A tyrosine on a strand of the bacterial protein YjcQ marked the site addressed here, together with a neighbouring phenylalanine, a loop bearing an aspartate, and a polar stretch of helix. The binder was a 93-residue miniprotein. All structures and effects below came from a model, and remain predictions that no experiment has checked.

Target sequence: MTKQEWKLLKEIREVKQLDPSDQSKYWNNKFEKATSEEDSNLREIFKSLEKNNYINVFWADNIPYTLTLTDKGQSYNYFREHLKSSVTAIIKWIFSILSN

Starting binder: QRLLKLSEYKRYFASMARMVAERNGEEVEIDLDADDEDYDYDYEELDGAIVEVSEEDFRNIEEFARGASAQQFLDLARFILRRQRRRIRRARQ

Each design was made from, and compared with, the best one so far, called the reference. Every swap was in the binder.

## Design 1: position 75

The swap p.Asp75Val caused a large decrease in predicted affinity. Asp75, in helix 4, had only grazed the target's Tyr65, yet the variant could not be placed reliably on the target. So faint a contact did not explain the loss.

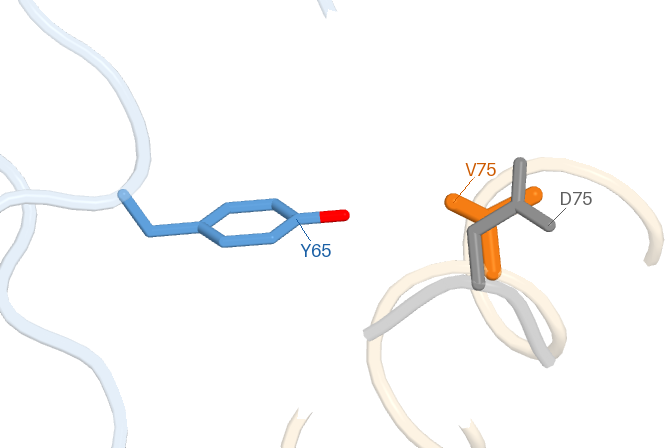
The p.Asp75Val swap near the target's Tyr65, with the old side chain in gray, the new one in orange and the target residue in blue. Only one of the repeated predictions is pictured each time, with dashes for its possible hydrogen bonds; a bond that most other predictions lack is treated as absent in the text.

## Design 2: position 79

With p.Phe79Val, predicted affinity fell sharply. From helix 4, Phe79 had packed against the target's Ser24, Asn28, Ala60, Ile63 and Tyr65, spanning its helix and strands. The variant had no dependable binding mode, probably because valine was too small to fill that space.

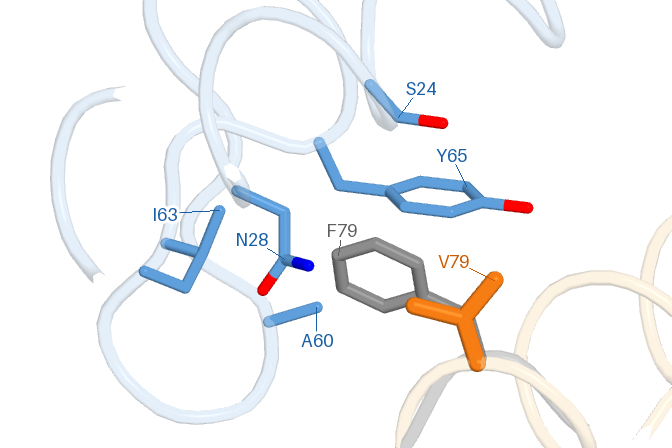
The p.Phe79Val variant laid onto the reference pose, with the target's Ser24, Asn28, Ala60, Ile63 and Tyr65.

## Design 3: position 64

The swap p.Phe64Tyr was predicted to be beneficial, and this design became the reference. Both rings, projecting from helix 3, lay against the target's Phe58 and Tyr65. The binder's Asn60 also gained a hydrogen bond to the backbone of the target's Trp59. Tyrosine kept the aromatic packing, and its hydroxyl may have suited the edge of the patch.

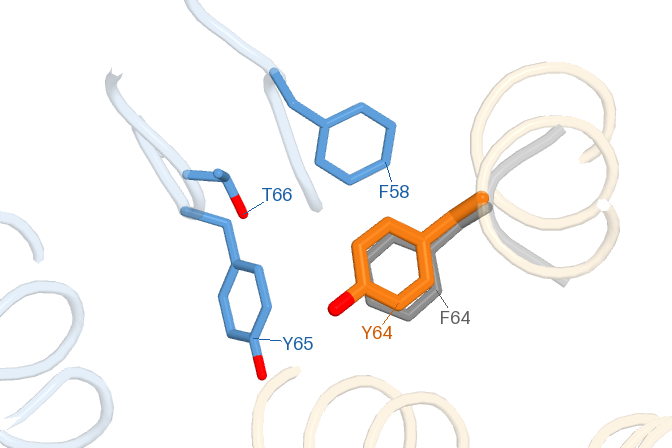
The p.Phe64Tyr swap beside the target's Phe58, Tyr65 and Thr66.

## Design 4: positions 19 and 92

Together, p.Met19Arg and p.Arg92Leu were expected to enhance affinity, and both were carried forward. Neither position 19 in helix 1 nor position 92 in helix 4 touched the target consistently, before or after. The contacts offered no explanation, and neither swap could be credited alone.

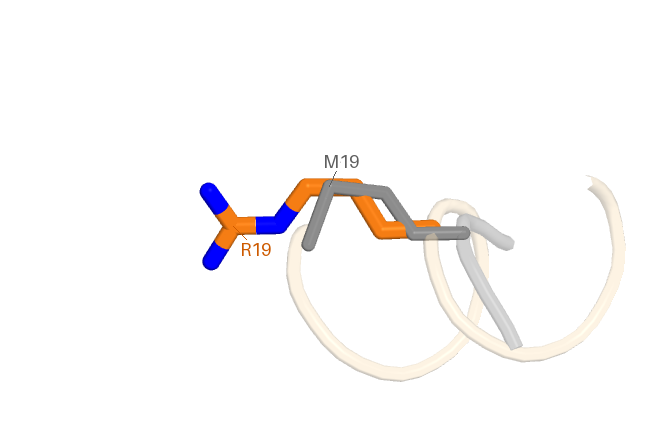
The p.Met19Arg swap, with no target residue near enough to draw.

## Design 5: position 57

Predicted affinity decreased with p.Asp57Ala. Asp57, in helix 3, had sat near the like charge of the target's Asp61, whereas alanine made no lasting contact. Removing that repulsion might have been expected to help, so the local contacts did not account for the result. The binder's Asn60 also lost its hydrogen bond to the target's Trp59.

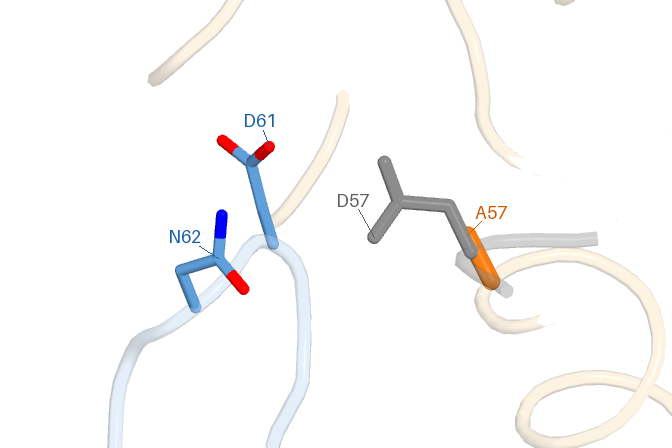
The p.Asp57Ala swap near the target's Asp61 and Asn62.

## Design 6: positions 76 and 83

Combining p.Leu76Gln and p.Arg83Tyr in helix 4 was predicted to be highly deleterious. Leu76 had rested on the target's Phe58 and Tyr65, with a backbone hydrogen bond to the latter. Arg83 had formed salt bridges with the target's Glu32 and Asp61, hydrogen-bonded to Asn28, and packed against Asp61 and Ile63. The model found no convincing arrangement for the variant. Losing either the nonpolar side chain or the positive charge could have been responsible.

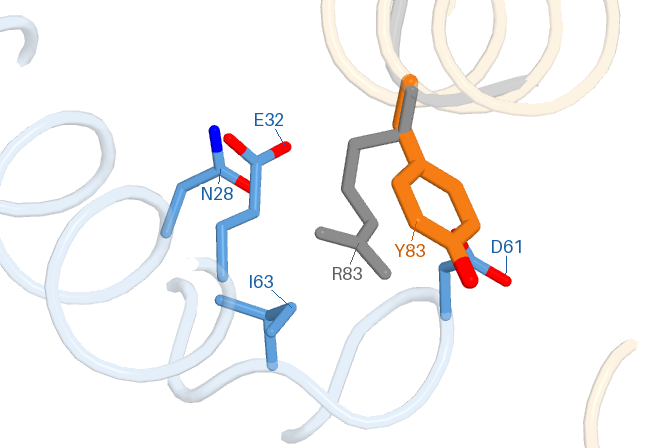
The p.Arg83Tyr swap laid onto the reference pose, with the target's Asn28, Glu32, Asp61 and Ile63.

## Design 7: position 57

Predicted affinity increased with p.Asp57Glu, making this the new reference. Longer by one methylene, glutamate formed a hydrogen bond to the backbone of the target's Asp61, where aspartate had merely faced a like charge. The extra reach probably let the same acidic group find a partner. The bond from the binder's Asn60 to the target's Trp59 disappeared here too, so it was evidently dispensable.

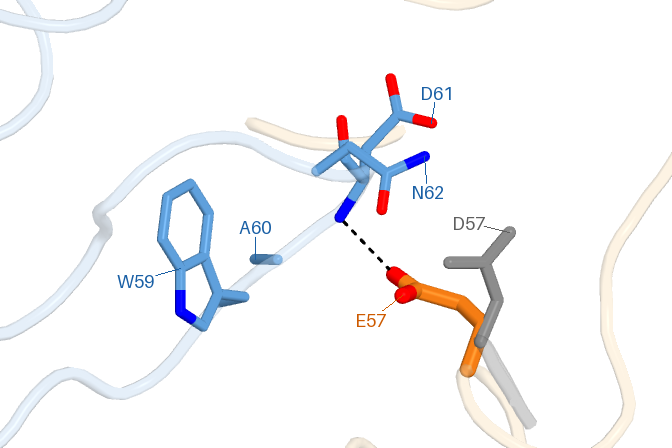
The p.Asp57Glu swap beside the target's Trp59, Ala60, Asp61 and Asn62.

## Design 8: positions 64 and 87

The pair p.Tyr64Ala and p.Arg87Asp was expected to reduce affinity greatly. Tyr64 had covered the target's Phe58 and Tyr65, and Arg87, in helix 4, had formed a salt bridge with the target's Asp61. The variant's placement was uncertain. Removing a ring and putting an acid opposite an acid were both plausible causes, and this design could not separate them.

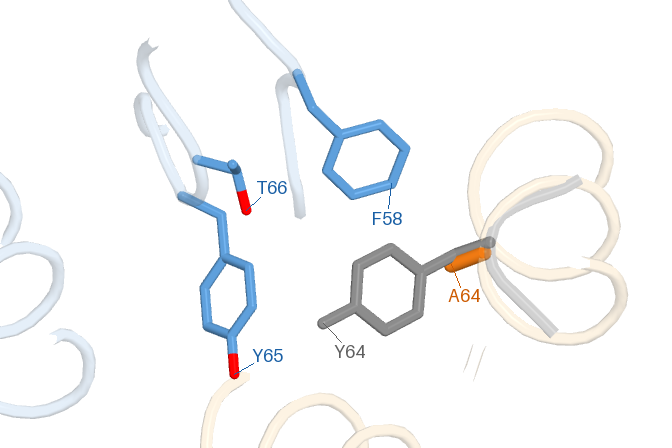
The p.Tyr64Ala swap laid onto the reference pose, with the target's Phe58, Tyr65 and Thr66.

## Design 9: position 80

The swap p.Ile80Val was predicted to be deleterious. Isoleucine, in helix 4, had packed against the target's Ala60, while the shorter valine touched Asp61 instead. A nonpolar side chain was probably better matched to alanine than to a charged residue. A salt bridge between the binder's Glu37 and the target's Lys25 was also lost.

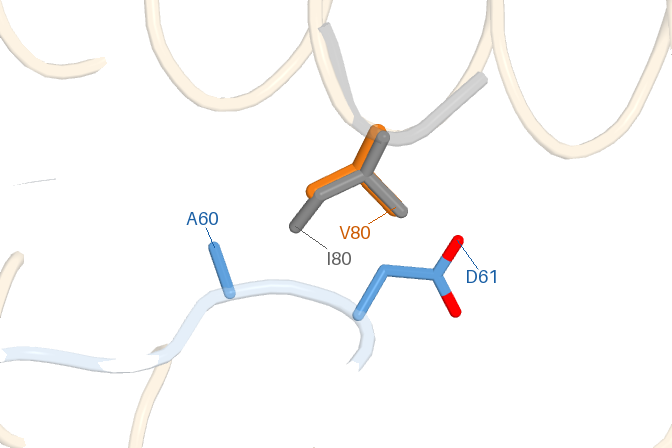
The p.Ile80Val swap beside the target's Ala60 and Asp61.

## Design 10: position 76

Introducing p.Leu76Glu brought a steep decrease in predicted affinity. Leucine had nestled against the target's Phe58 and Tyr65, and with glutamate no credible complex emerged. Burying a charge against those rings was probably costly. This also suggested that the polar glutamine in design 6 could have contributed to that loss.

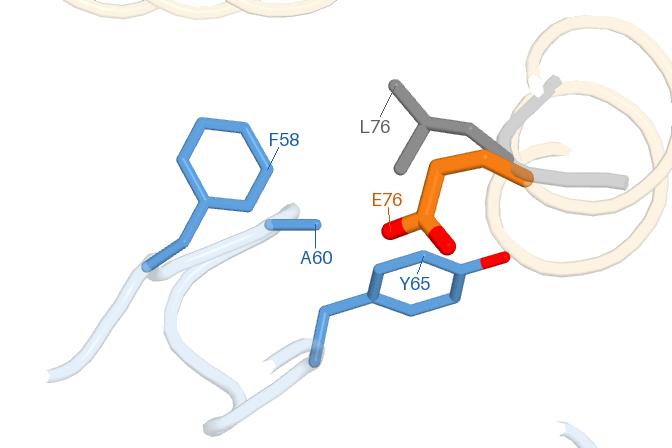
The p.Leu76Glu variant laid onto the reference pose, with the target's Phe58, Ala60 and Tyr65.

## Design 11: position 37

The swap p.Glu37Asp was predicted to be neutral, and the reference stayed. Glu37, in a binder loop, had formed a salt bridge with the target's Lys25, which the shorter aspartate hardly reached. That bridge apparently added little, as is common for ion pairs exposed to water.

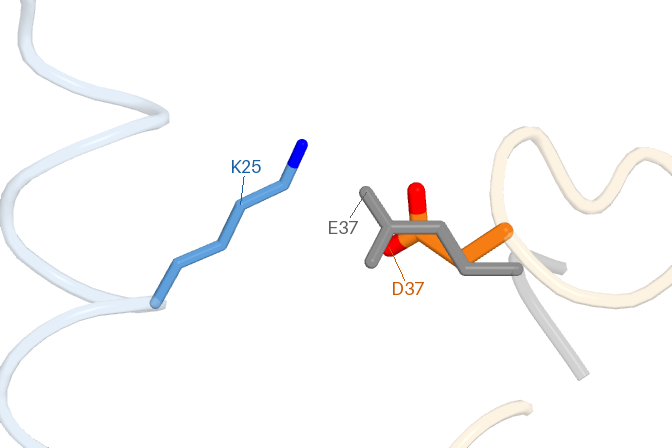
The p.Glu37Asp swap near the target's Lys25.

## Design 12: position 57

With p.Glu57Val, affinity was expected to decrease. Valine touched the target's Asp61, but its side chain could not replace glutamate's hydrogen bond to that backbone. The binder's Phe79 and Ile80 lost their packing on the target's Ala60, and Arg83 its packing on Asp61. New hydrogen bonds from the binder's Asn60 and Gln84, to the target's Trp59 backbone and Asp61 respectively, apparently did not compensate.

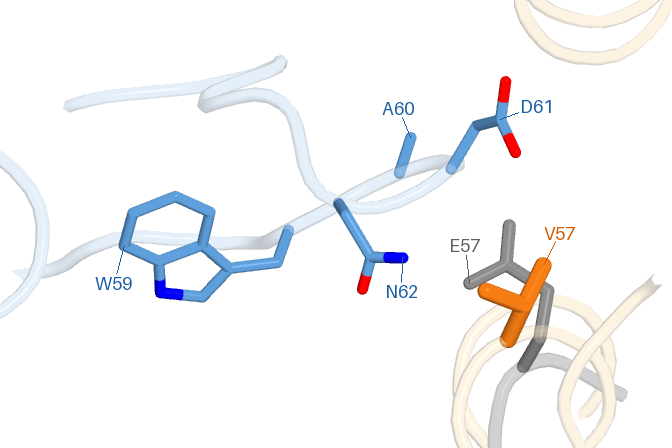
The p.Glu57Val swap beside the target's Trp59, Ala60, Asp61 and Asn62.

## Design 13: position 79

The swap p.Phe79Gln was predicted to be strongly deleterious. The ring had lain among the target's Ser24, Asn28, Ala60, Ile63 and Tyr65, and without it the model could not settle on a complex. Both small, nonpolar valine and longer, polar glutamine had now fared badly, suggesting a need for bulk and hydrophobicity together.

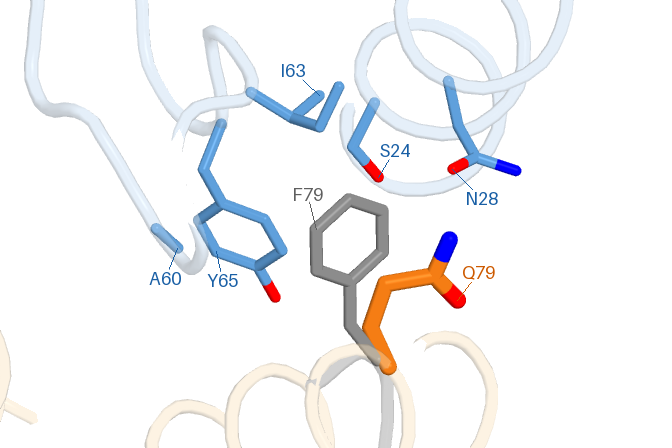
The p.Phe79Gln variant laid onto the reference pose, with the target's Ser24, Asn28, Ala60, Ile63 and Tyr65.

## Design 14: position 83

Predicted affinity dropped greatly with p.Arg83Asn. Asparagine hydrogen-bonded to the target's Asn28 and Asp61, but lacked arginine's salt bridges to Glu32 and Asp61 and its packing on Asp61 and Ile63. Elsewhere the binder lost contacts through Glu37 and Phe79 and gained others through Glu57, Asn60 and Gln84. Hydrogen bonds seemed a poor substitute for a long, positive side chain between two acids.

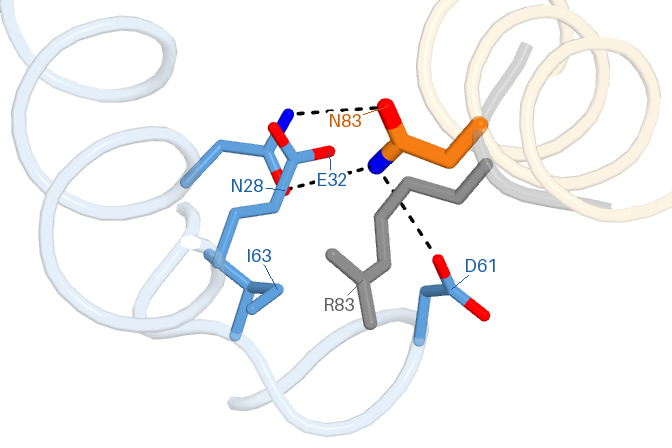
The p.Arg83Asn swap among the target's Asn28, Glu32, Asp61 and Ile63.

## Design 15: position 57

The swap p.Glu57Tyr was expected to reduce affinity severely. Tyrosine leaned on the target's Asp61 without making the backbone hydrogen bond. The binder's Gln84 gained a hydrogen bond to that aspartate, but its Tyr64 and Glu37 lost their contacts with the target's Tyr65 and Lys25. The bulky ring may have nudged helix 3 out of its preferred fit.

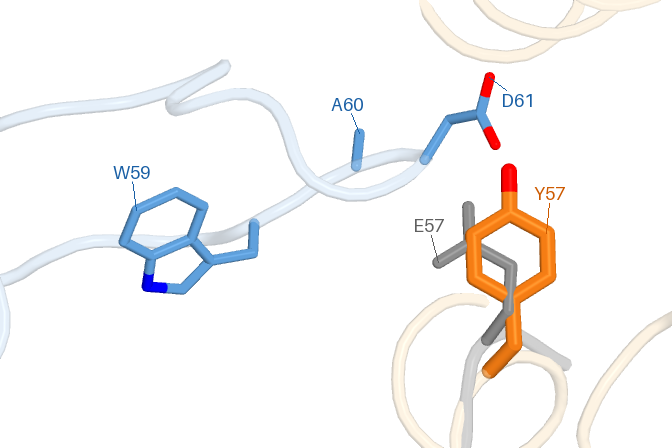
The p.Glu57Tyr swap beside the target's Trp59, Ala60 and Asp61.

## Design 16: position 37

Predicted affinity was essentially unchanged by p.Glu37Lys, which was not kept. The salt bridge to the target's Lys25 vanished, and lysine made no persistent contact. Tolerance of a charge reversal supported the view that this bridge mattered little, so its loss was unlikely to explain designs 9, 14 and 15.

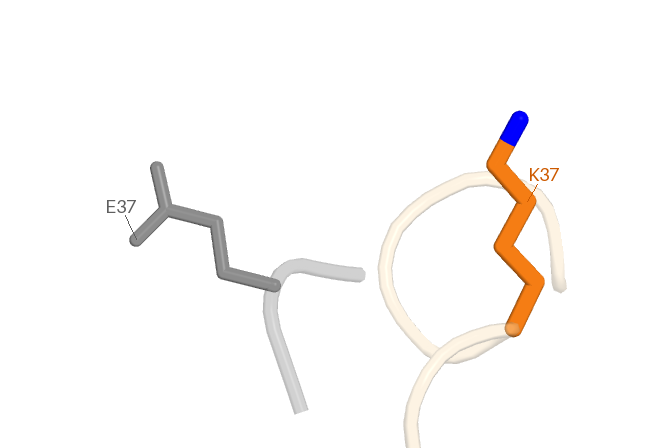
The p.Glu37Lys swap, with the old binder laid onto the new pose and no target residue near enough to draw.

## The final binder

Design 7 was the best overall, carrying p.Met19Arg, p.Asp57Glu, p.Phe64Tyr and p.Arg92Leu. Its interface was modelled with confidence, and its predicted affinity was far above that of the starting binder.

Final binder: QRLLKLSEYKRYFASMARRVAERNGEEVEIDLDADDEDYDYDYEELDGAIVEVSEEEFRNIEEYARGASAQQFLDLARFILRRQRRRIRRALQ

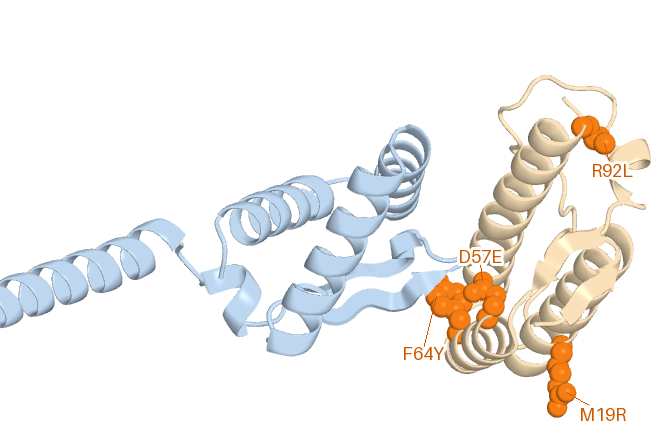
The final complex, with the target in pale blue, the binder in pale orange and the side chains that differ from the start as orange spheres.

The predictions favored a nonpolar core on the binder: Phe79 spanning the target's helix and strands, Leu76 and an aromatic residue at 64, preferably tyrosine, against the target's Phe58 and Tyr65, and Ile80 against its Ala60. Beside this core, they favored a long, positive side chain at 83, bridging the target's Glu32 and Asp61. The binder's Arg86 and Arg87 also paired with those acids, though neither was tested alone. At 57, glutamate did best, probably by reaching the backbone of the target's Asp61.

The predictions disfavored smaller side chains at 79 and 80, polar or charged ones at 76 and 79, loss of the arginine at 83, and alanine, valine or tyrosine at 57. They also favored keeping Asp75 over valine, for reasons the contacts did not reveal, while position 37 tolerated either charge.